The target is a bacterial PatA-like N-terminal domain-containing protein.

Target sequence: MGEVLNLGRVQFGDVVARALKERWTGVLTIESPEHTFTEYVEFKGGSIAGFSSAERKMLLGEILTAGGHISHDDLNNAIRQQKEKGGRIGDILVEMGLITRQRLEEVLALHQMSVLAQCLSAKDSELVFEPDVTLDSKH

Starting binder: MSVEEVLLSANKALKLIGDPFIKFARAYRKRLRGEKLTEEEEKLIEEVEEIFKRRHGDNWEEKKLKIYEYVDEYEKVLEKQ

Here is the predicted structure of the unmutated complex.
């Protein structure tokens, strides 16, 4: 197990280049200077494997209920099931038949776009790399 | 070399999870050119804007443009391969 790397305030692109060169596997955490966002980037073998954020679950719930795709009660039931059995809230919603797999993937991609947009725009964010963890470990 | 170029070279697999990124950029490009958009394309842009407003507040438009520019360059790089 590798050591946690406190990278300080470096540019996102420089970290991605280092991850490619050193073939990182793990999760990069990017904390905004005003503390309003925490972004996650997963690497596998040096390549970006996914994007997420601390707000992923809350945003997914808000988008789906505001759009009328699920009710507030449906969301609460899925959250309860998640607490009992574990797993990702989106997968539970699909298993409950409340949304399709395709719709879940569309909403998650929108969220990933917003994460990437923040990563590309962050100038004074603090970056920390944790080797050998996955995005699942960040919720 | 730009951050965008580094990201493209480091993440060839992003193409598979990036289809909505490309669809967004193509739809947005049509709007910028004054072309008619399909109902699906208009809905996609509206959804991107809604999530960006929720996540980025007053900076949402700037962040949307940043993603458009990134994906536009990404698509050009893919076409060269």

All structures and binding outcomes here are computed predictions, and none has been checked by experiment.

Problem 1. Is predicted binding preserved, improved or reduced by the binder mutations F21Y and I51Q?

Solution. Reduced, so the starting design remains the current lead. In helix 2, Y21 keeps phenylalanine's contact with target M113 but loses L116. In helix 3, Q51 lies against target I63 and L110, as isoleucine does. Both mutations bring polar groups to a hydrophobic surface, a possible cost that cannot be assigned to either alone.

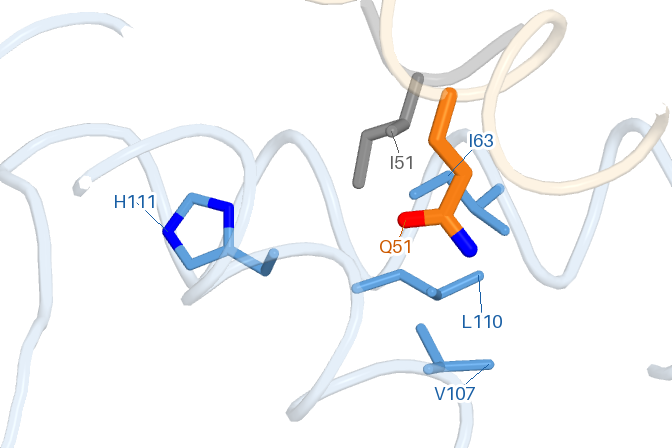
I51Q is shown with the old side chain in gray, the new one in orange, and target I63, V107, L110 and H111 in blue. The close-ups each come from a single predicted structure, whose polar contacts are dashed; the text counts only contacts that most of the models share.

Problem 2. S9I with K12Q: keep or toss?

Solution. Keep; predicted binding improves greatly, and this becomes the current lead. Neither original helix 1 residue has a steady target contact. Now I9 rests against target F12 and V16, while Q12 meets target S47 and I48 and hydrogen-bonds to the I48 backbone. The gain plausibly comes from covering a hydrophobic patch and pairing an amide with a strand, in unknown shares.

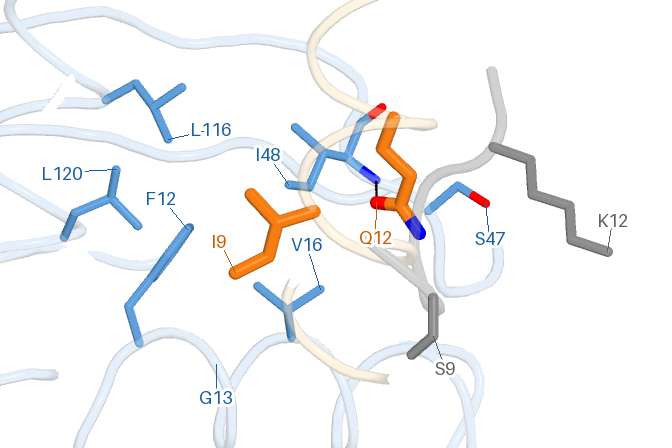
S9I and K12Q appear near target F12, V16, S47 and I48, with the old binder overlaid on the new pose.

Problem 3. Which tag fits the Q12K, V48A variant: better, worse or tie?

Solution. Worse, by a large predicted margin. K12 stays beside target S47 and I48 but trades the I48 backbone hydrogen bond for one to S47. In helix 3, V48 leans on target M113, whereas the smaller alanine only grazes L110. Either the altered bond or the lost bulk could be responsible.

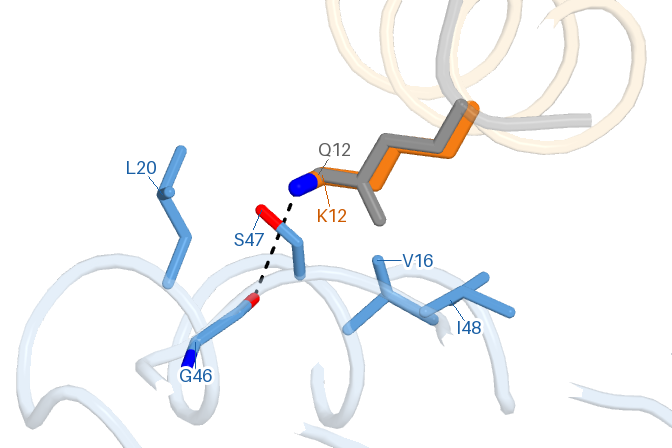
Q12K is shown with target V16, L20, S47 and I48.

Problem 4. Where does the E5N, E47D variant land relative to the current lead?

Solution. Above it in the prediction, so both mutations join S9I and K12Q in the current lead. In helix 1, E5 puts a negative charge near target D14. N5 hydrogen-bonds to that aspartate and still touches target G13. In helix 3, D47 gives up glutamate's salt bridge to target R103 and only brushes R103 and L110. Relief of repulsion at position 5 is an appealing explanation, although the mutations are not tested separately.

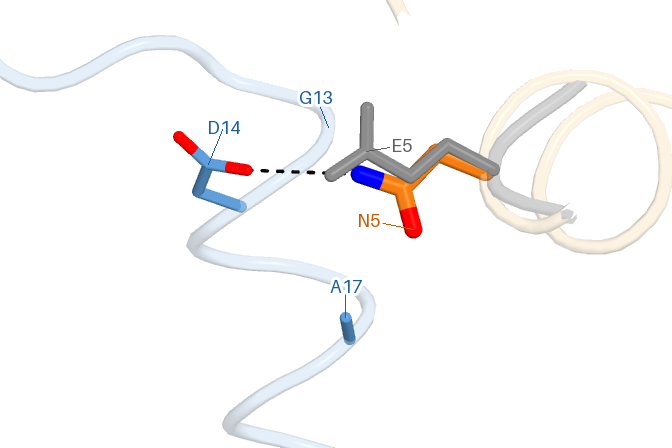
E5N is shown with target G13, D14 and A17.

Problem 5. Are Q12S and I67F together a help, a hindrance or neither for binding?

Solution. A major hindrance, as modelled. The short S12 still touches target I48 but loses the backbone hydrogen bond and the S47 contact. In helix 4, F67 meets the same target residues as isoleucine: M113, L116 and A117. Binder F21 loses target L116 and binder F24 loses target M113, so the added ring may also disturb its neighbours.

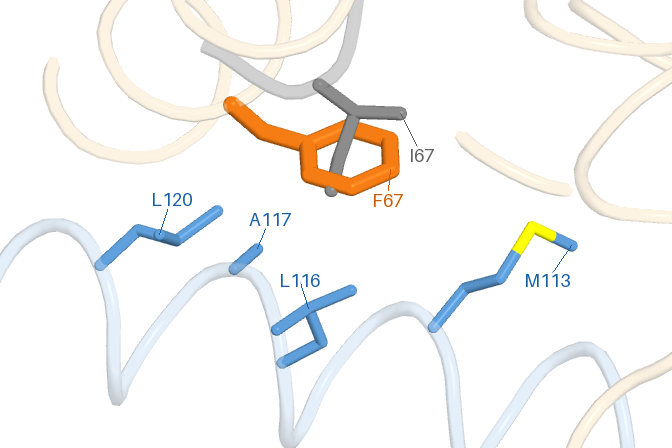
I67F appears beside target M113, L116, A117 and L120.

Problem 6. Following E46K and V48A, is binding preserved, improved or reduced?

Solution. Sharply reduced, the prediction says. Binder position 46, in helix 3, has no steady target contact with either charge. In the current lead V48 touches target L110 and M113, while alanine reaches only L110. Alanine may underfill this spot, though the charge reversal could act indirectly.

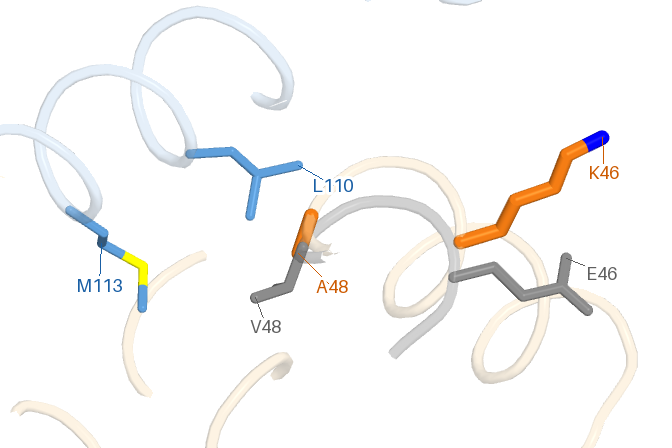
V48A and E46K are shown with target L110 and M113.

Problem 7. D19N with E46K: keep or toss, binding-wise?

Solution. Toss; computed binding worsens. Neither binder position 19, in helix 2, nor position 46 steadily touches the target before or after. The contacts do not explain this result.

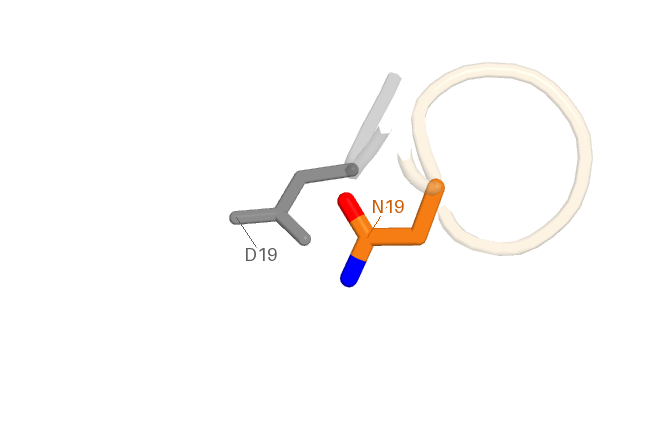
D19N is shown with no target residue close enough to draw.

Problem 8. Should the I17L, I51L variant be tagged better, worse or tie?

Solution. Worse, with a steep predicted drop. In helix 1, I17 touches target A109, Q112 and M113, but leucine retains only Q112. L51 keeps target I63 and L110 and adds H111, while binder R55 loses its hydrogen bond to target S114. Leucine and isoleucine are similarly hydrophobic, so the difference probably lies in where the side chain branches.

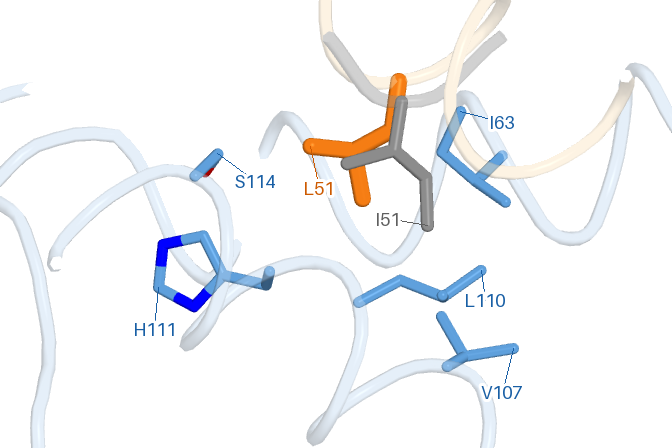
I51L appears among target I63, V107, L110, H111 and S114.

Problem 9. Where do V48L and F52Y place the design relative to the current lead?

Solution. Far below it in predicted binding. Binder position 48 shifts from target L110 and M113 to M113 and S114. A turn along helix 3, Y52 keeps target S114 and A117 but loses phenylalanine's contact with M113. Binder H56 also loses its hydrogen bond to the target S114 backbone. The larger side chains may crowd the meeting of these helices.

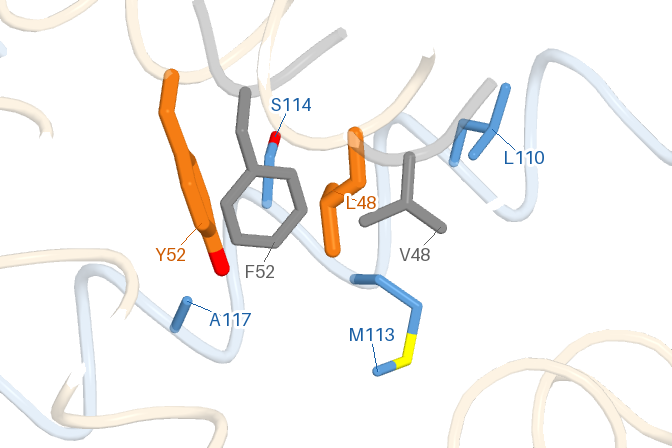
F52Y and V48L are shown with target L110, M113, S114 and A117.

Problem 10. What is the verdict on I9R with Q12M: help, hindrance or neither?

Solution. A severe predicted hindrance. Neither new residue holds a steady contact, so position 9 lets go of target F12 and V16, and position 12 of target S47 and I48. The bond from binder N5 to target D14 also disappears. Arginine's charge suits a hydrophobic patch poorly, and methionine lacks glutamine's amide, which together probably loosens helix 1.

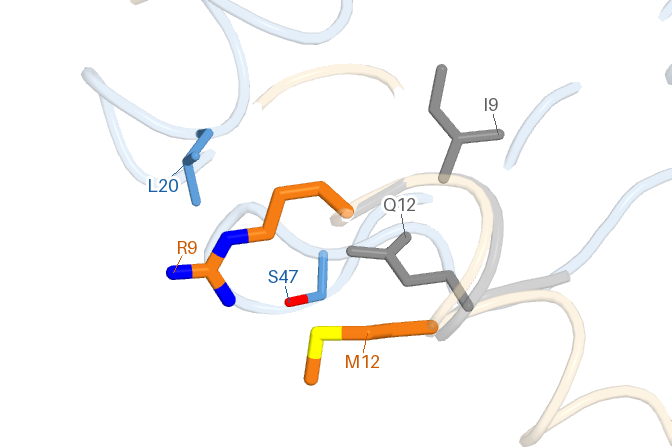
I9R and Q12M appear with target L20 and S47, the old binder overlaid on the new pose.

Problem 11. Do L44Y and I51T preserve, improve or reduce binding?

Solution. They are predicted to reduce it. In helix 3, L44 only skims target L110, and tyrosine makes no lasting contact. T51 still meets target I63 and L110, but this smaller, more polar residue may cover them less well. Binder R55 also loses its hydrogen bond to target S114.

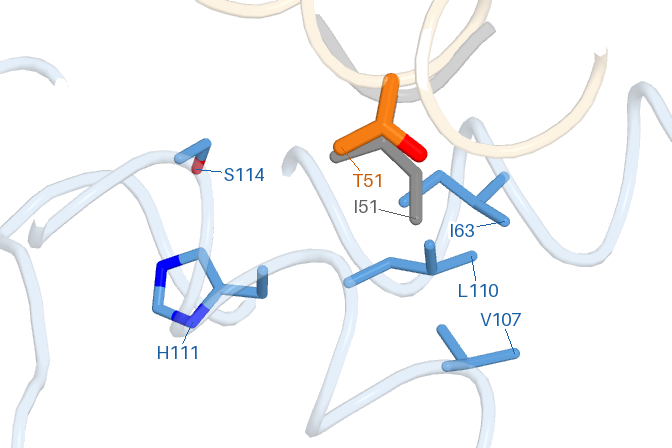
I51T is shown with target I63, V107, L110, H111 and S114.

Problem 12. Keep or toss the pair I17P and F24L?

Solution. Toss; modelled binding is much worse. P17 loses isoleucine's contacts with target A109, Q112 and M113. Proline also lacks a backbone amide hydrogen and may distort helix 1. In helix 2, L24 still touches target M113, though with less surface to offer than phenylalanine.

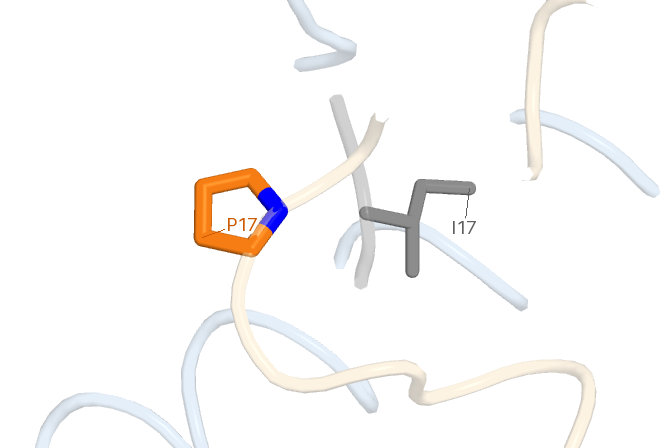
I17P is shown with the old binder overlaid on the new pose and no target residue near enough to draw.

Problem 13. Better, worse or tie: which describes V48M with R55Y?

Solution. Worse, by prediction. M48 keeps target L110 but loses M113. In helix 3, R55 forms a salt bridge with target E39, touches L59 and hydrogen-bonds to S114. Tyrosine instead bonds to target S53 and lies against L59, H111, S114 and V115, without the salt bridge. A broader footprint at one position does not guarantee a better design.

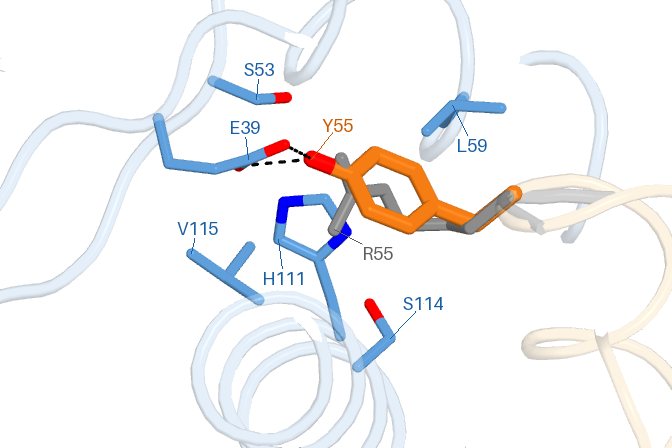
R55Y appears among target E39, S53, L59, H111, S114 and V115.

Problem 14. Relative to the current lead, where does the L16F, F52Y variant land?

Solution. Far below it, as computed. In helix 1, L16 covers target I48, A49 and F51, while phenylalanine misses F51. Y52 stays on target S114 and A117 but swaps packing against M113 for a hydrogen bond to its backbone. As in trial 9, binder H56 loses its bond to target S114, hinting that the added hydroxyl unsettles this region.

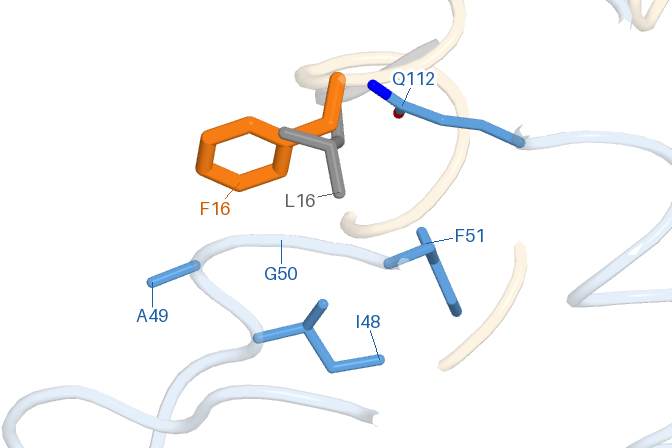
L16F is shown with target I48, A49, G50, F51 and Q112.

Problem 15. Does I17L with R55L help binding, hinder it or do neither?

Solution. It strongly hinders predicted binding. This time L17 keeps isoleucine's contacts with target A109, Q112 and M113. L55 touches only target H111, giving up arginine's interactions with E39, L59 and S114. A leucine side chain can form neither a salt bridge nor a hydrogen bond, which may matter here, but I17L also figures in the large loss of trial 8.

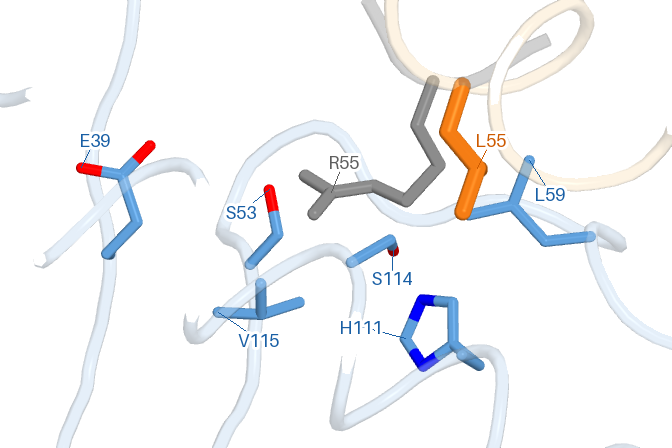
R55L appears with target E39, L59, H111 and S114.

Problem 16. With F21Y and I67L, is binding preserved, improved or reduced?

Solution. Roughly preserved in the prediction, and the current lead stays. Y21 keeps phenylalanine's contacts with target M113 and L116, and L67 keeps isoleucine's with M113, L116 and A117. Both positions seem to accept a close relative. That casts suspicion on I51Q in trial 1, although the surrounding design differs.

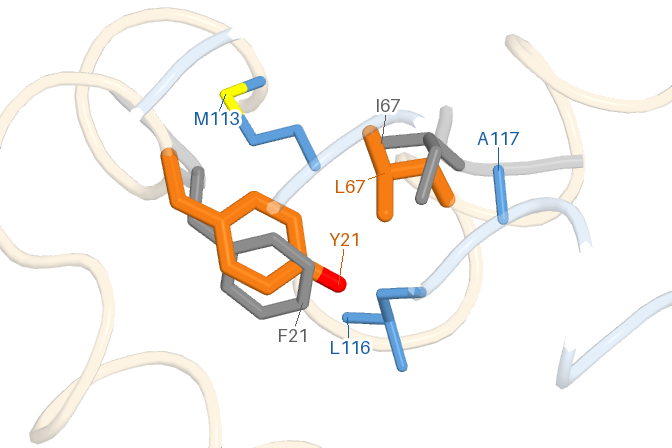
I67L and F21Y are shown with target M113, L116 and A117.

Problem 17. R55D with H56N: keep or toss?

Solution. Toss; expected binding falls steeply. D55 still hydrogen-bonds to target S114 but loses L59 and the salt bridge to E39, whose charge it now shares. Next door, N56 touches target Q118 but lacks histidine's bond to the S114 backbone. Shorter reach and reversed charge are both plausible causes.

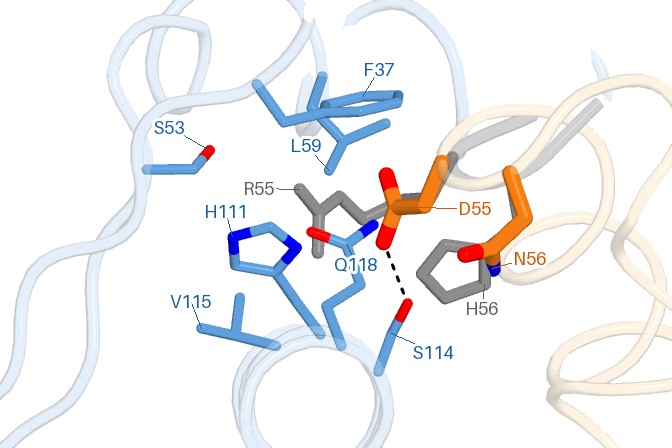
R55D and H56N appear with target S53, L59, H111, S114 and Q118.

Problem 18. Which label goes on the F52Y, R55Q variant: better, worse or tie?

Solution. Worse, and the computed loss is large. Y52 again keeps target S114 and A117 while losing its packing against M113. Q55 exchanges arginine's contacts with target E39, L59 and S114 for one with target R56. Either change could weaken the hold of helix 3.

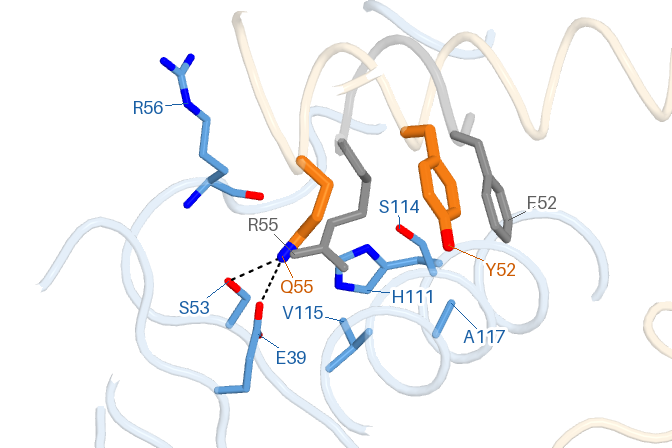
R55Q and F52Y are shown with target E39, R56, S114 and A117.

Problem 19. Where does L8W with R55Q stand against the current lead?

Solution. About on par in predicted binding, so neither is adopted. In helix 1, L8 touches target V16, A17 and L20, while tryptophan touches L20 and S47. Q55 loses the salt bridge to target E39 but bonds to S53 and stays against S114. Unless W8 offsets a loss, that bridge seems dispensable, which points toward F52Y in trial 18.

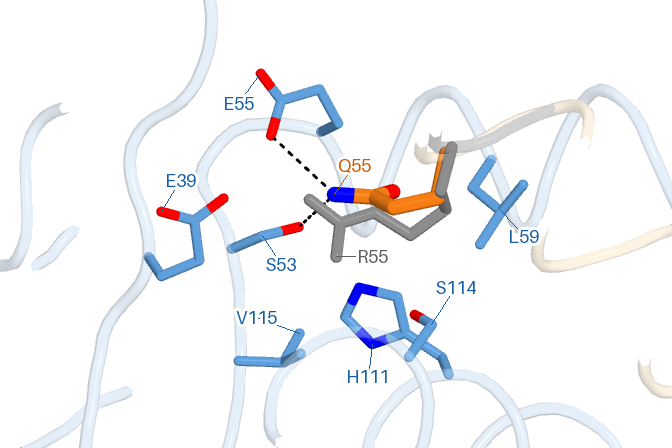
R55Q appears among target E39, S53, L59, H111 and S114.

The best design overall comes from trial 4. It carries E5N, S9I, K12Q and E47D, has a confidently modelled interface, and is predicted to bind far better than the start.

Final binder: MSVENVLLIANQALKLIGDPFIKFARAYRKRLRGEKLTEEEEKLIEDVEEIFKRRHGDNWEEKKLKIYEYVDEYEKVLEKQ

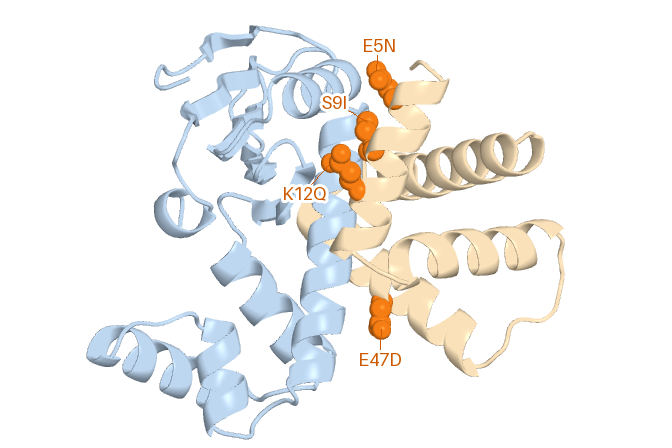
The whole final complex shows the target in pale blue and the binder in pale orange, with side chains that differ from the start as orange spheres.

The predictions favor a binder that covers the target helix around L110, M113, L116 and A117 with closely fitting hydrophobic side chains. Binder I17, F21, F24, V48, I51, F52 and I67 supply that surface. Tyrosine at 21 with leucine at 67 is tolerated, but every variant altering 17, 48, 51 or 52 fares worse. Because mutations come in pairs, preferences at single positions remain inferences.

Along binder helix 1, the predictions favor a neutral hydrogen-bonding residue at 5 beside target D14, a hydrophobic one at 9 against target F12 and V16, glutamine at 12 to reach the target I48 backbone, and leucine at 16 along the same strand. In helix 3, they favor H56 bonding to the target S114 backbone and a long, flexible polar residue at 55, either arginine or possibly glutamine.

The changes they disfavor are a negative charge near target D14, a charged residue at binder position 9, loss of the amide at 12, proline at 17, resizing valine 48, polar residues at 51, tyrosine at 52, and leucine or aspartate at 55.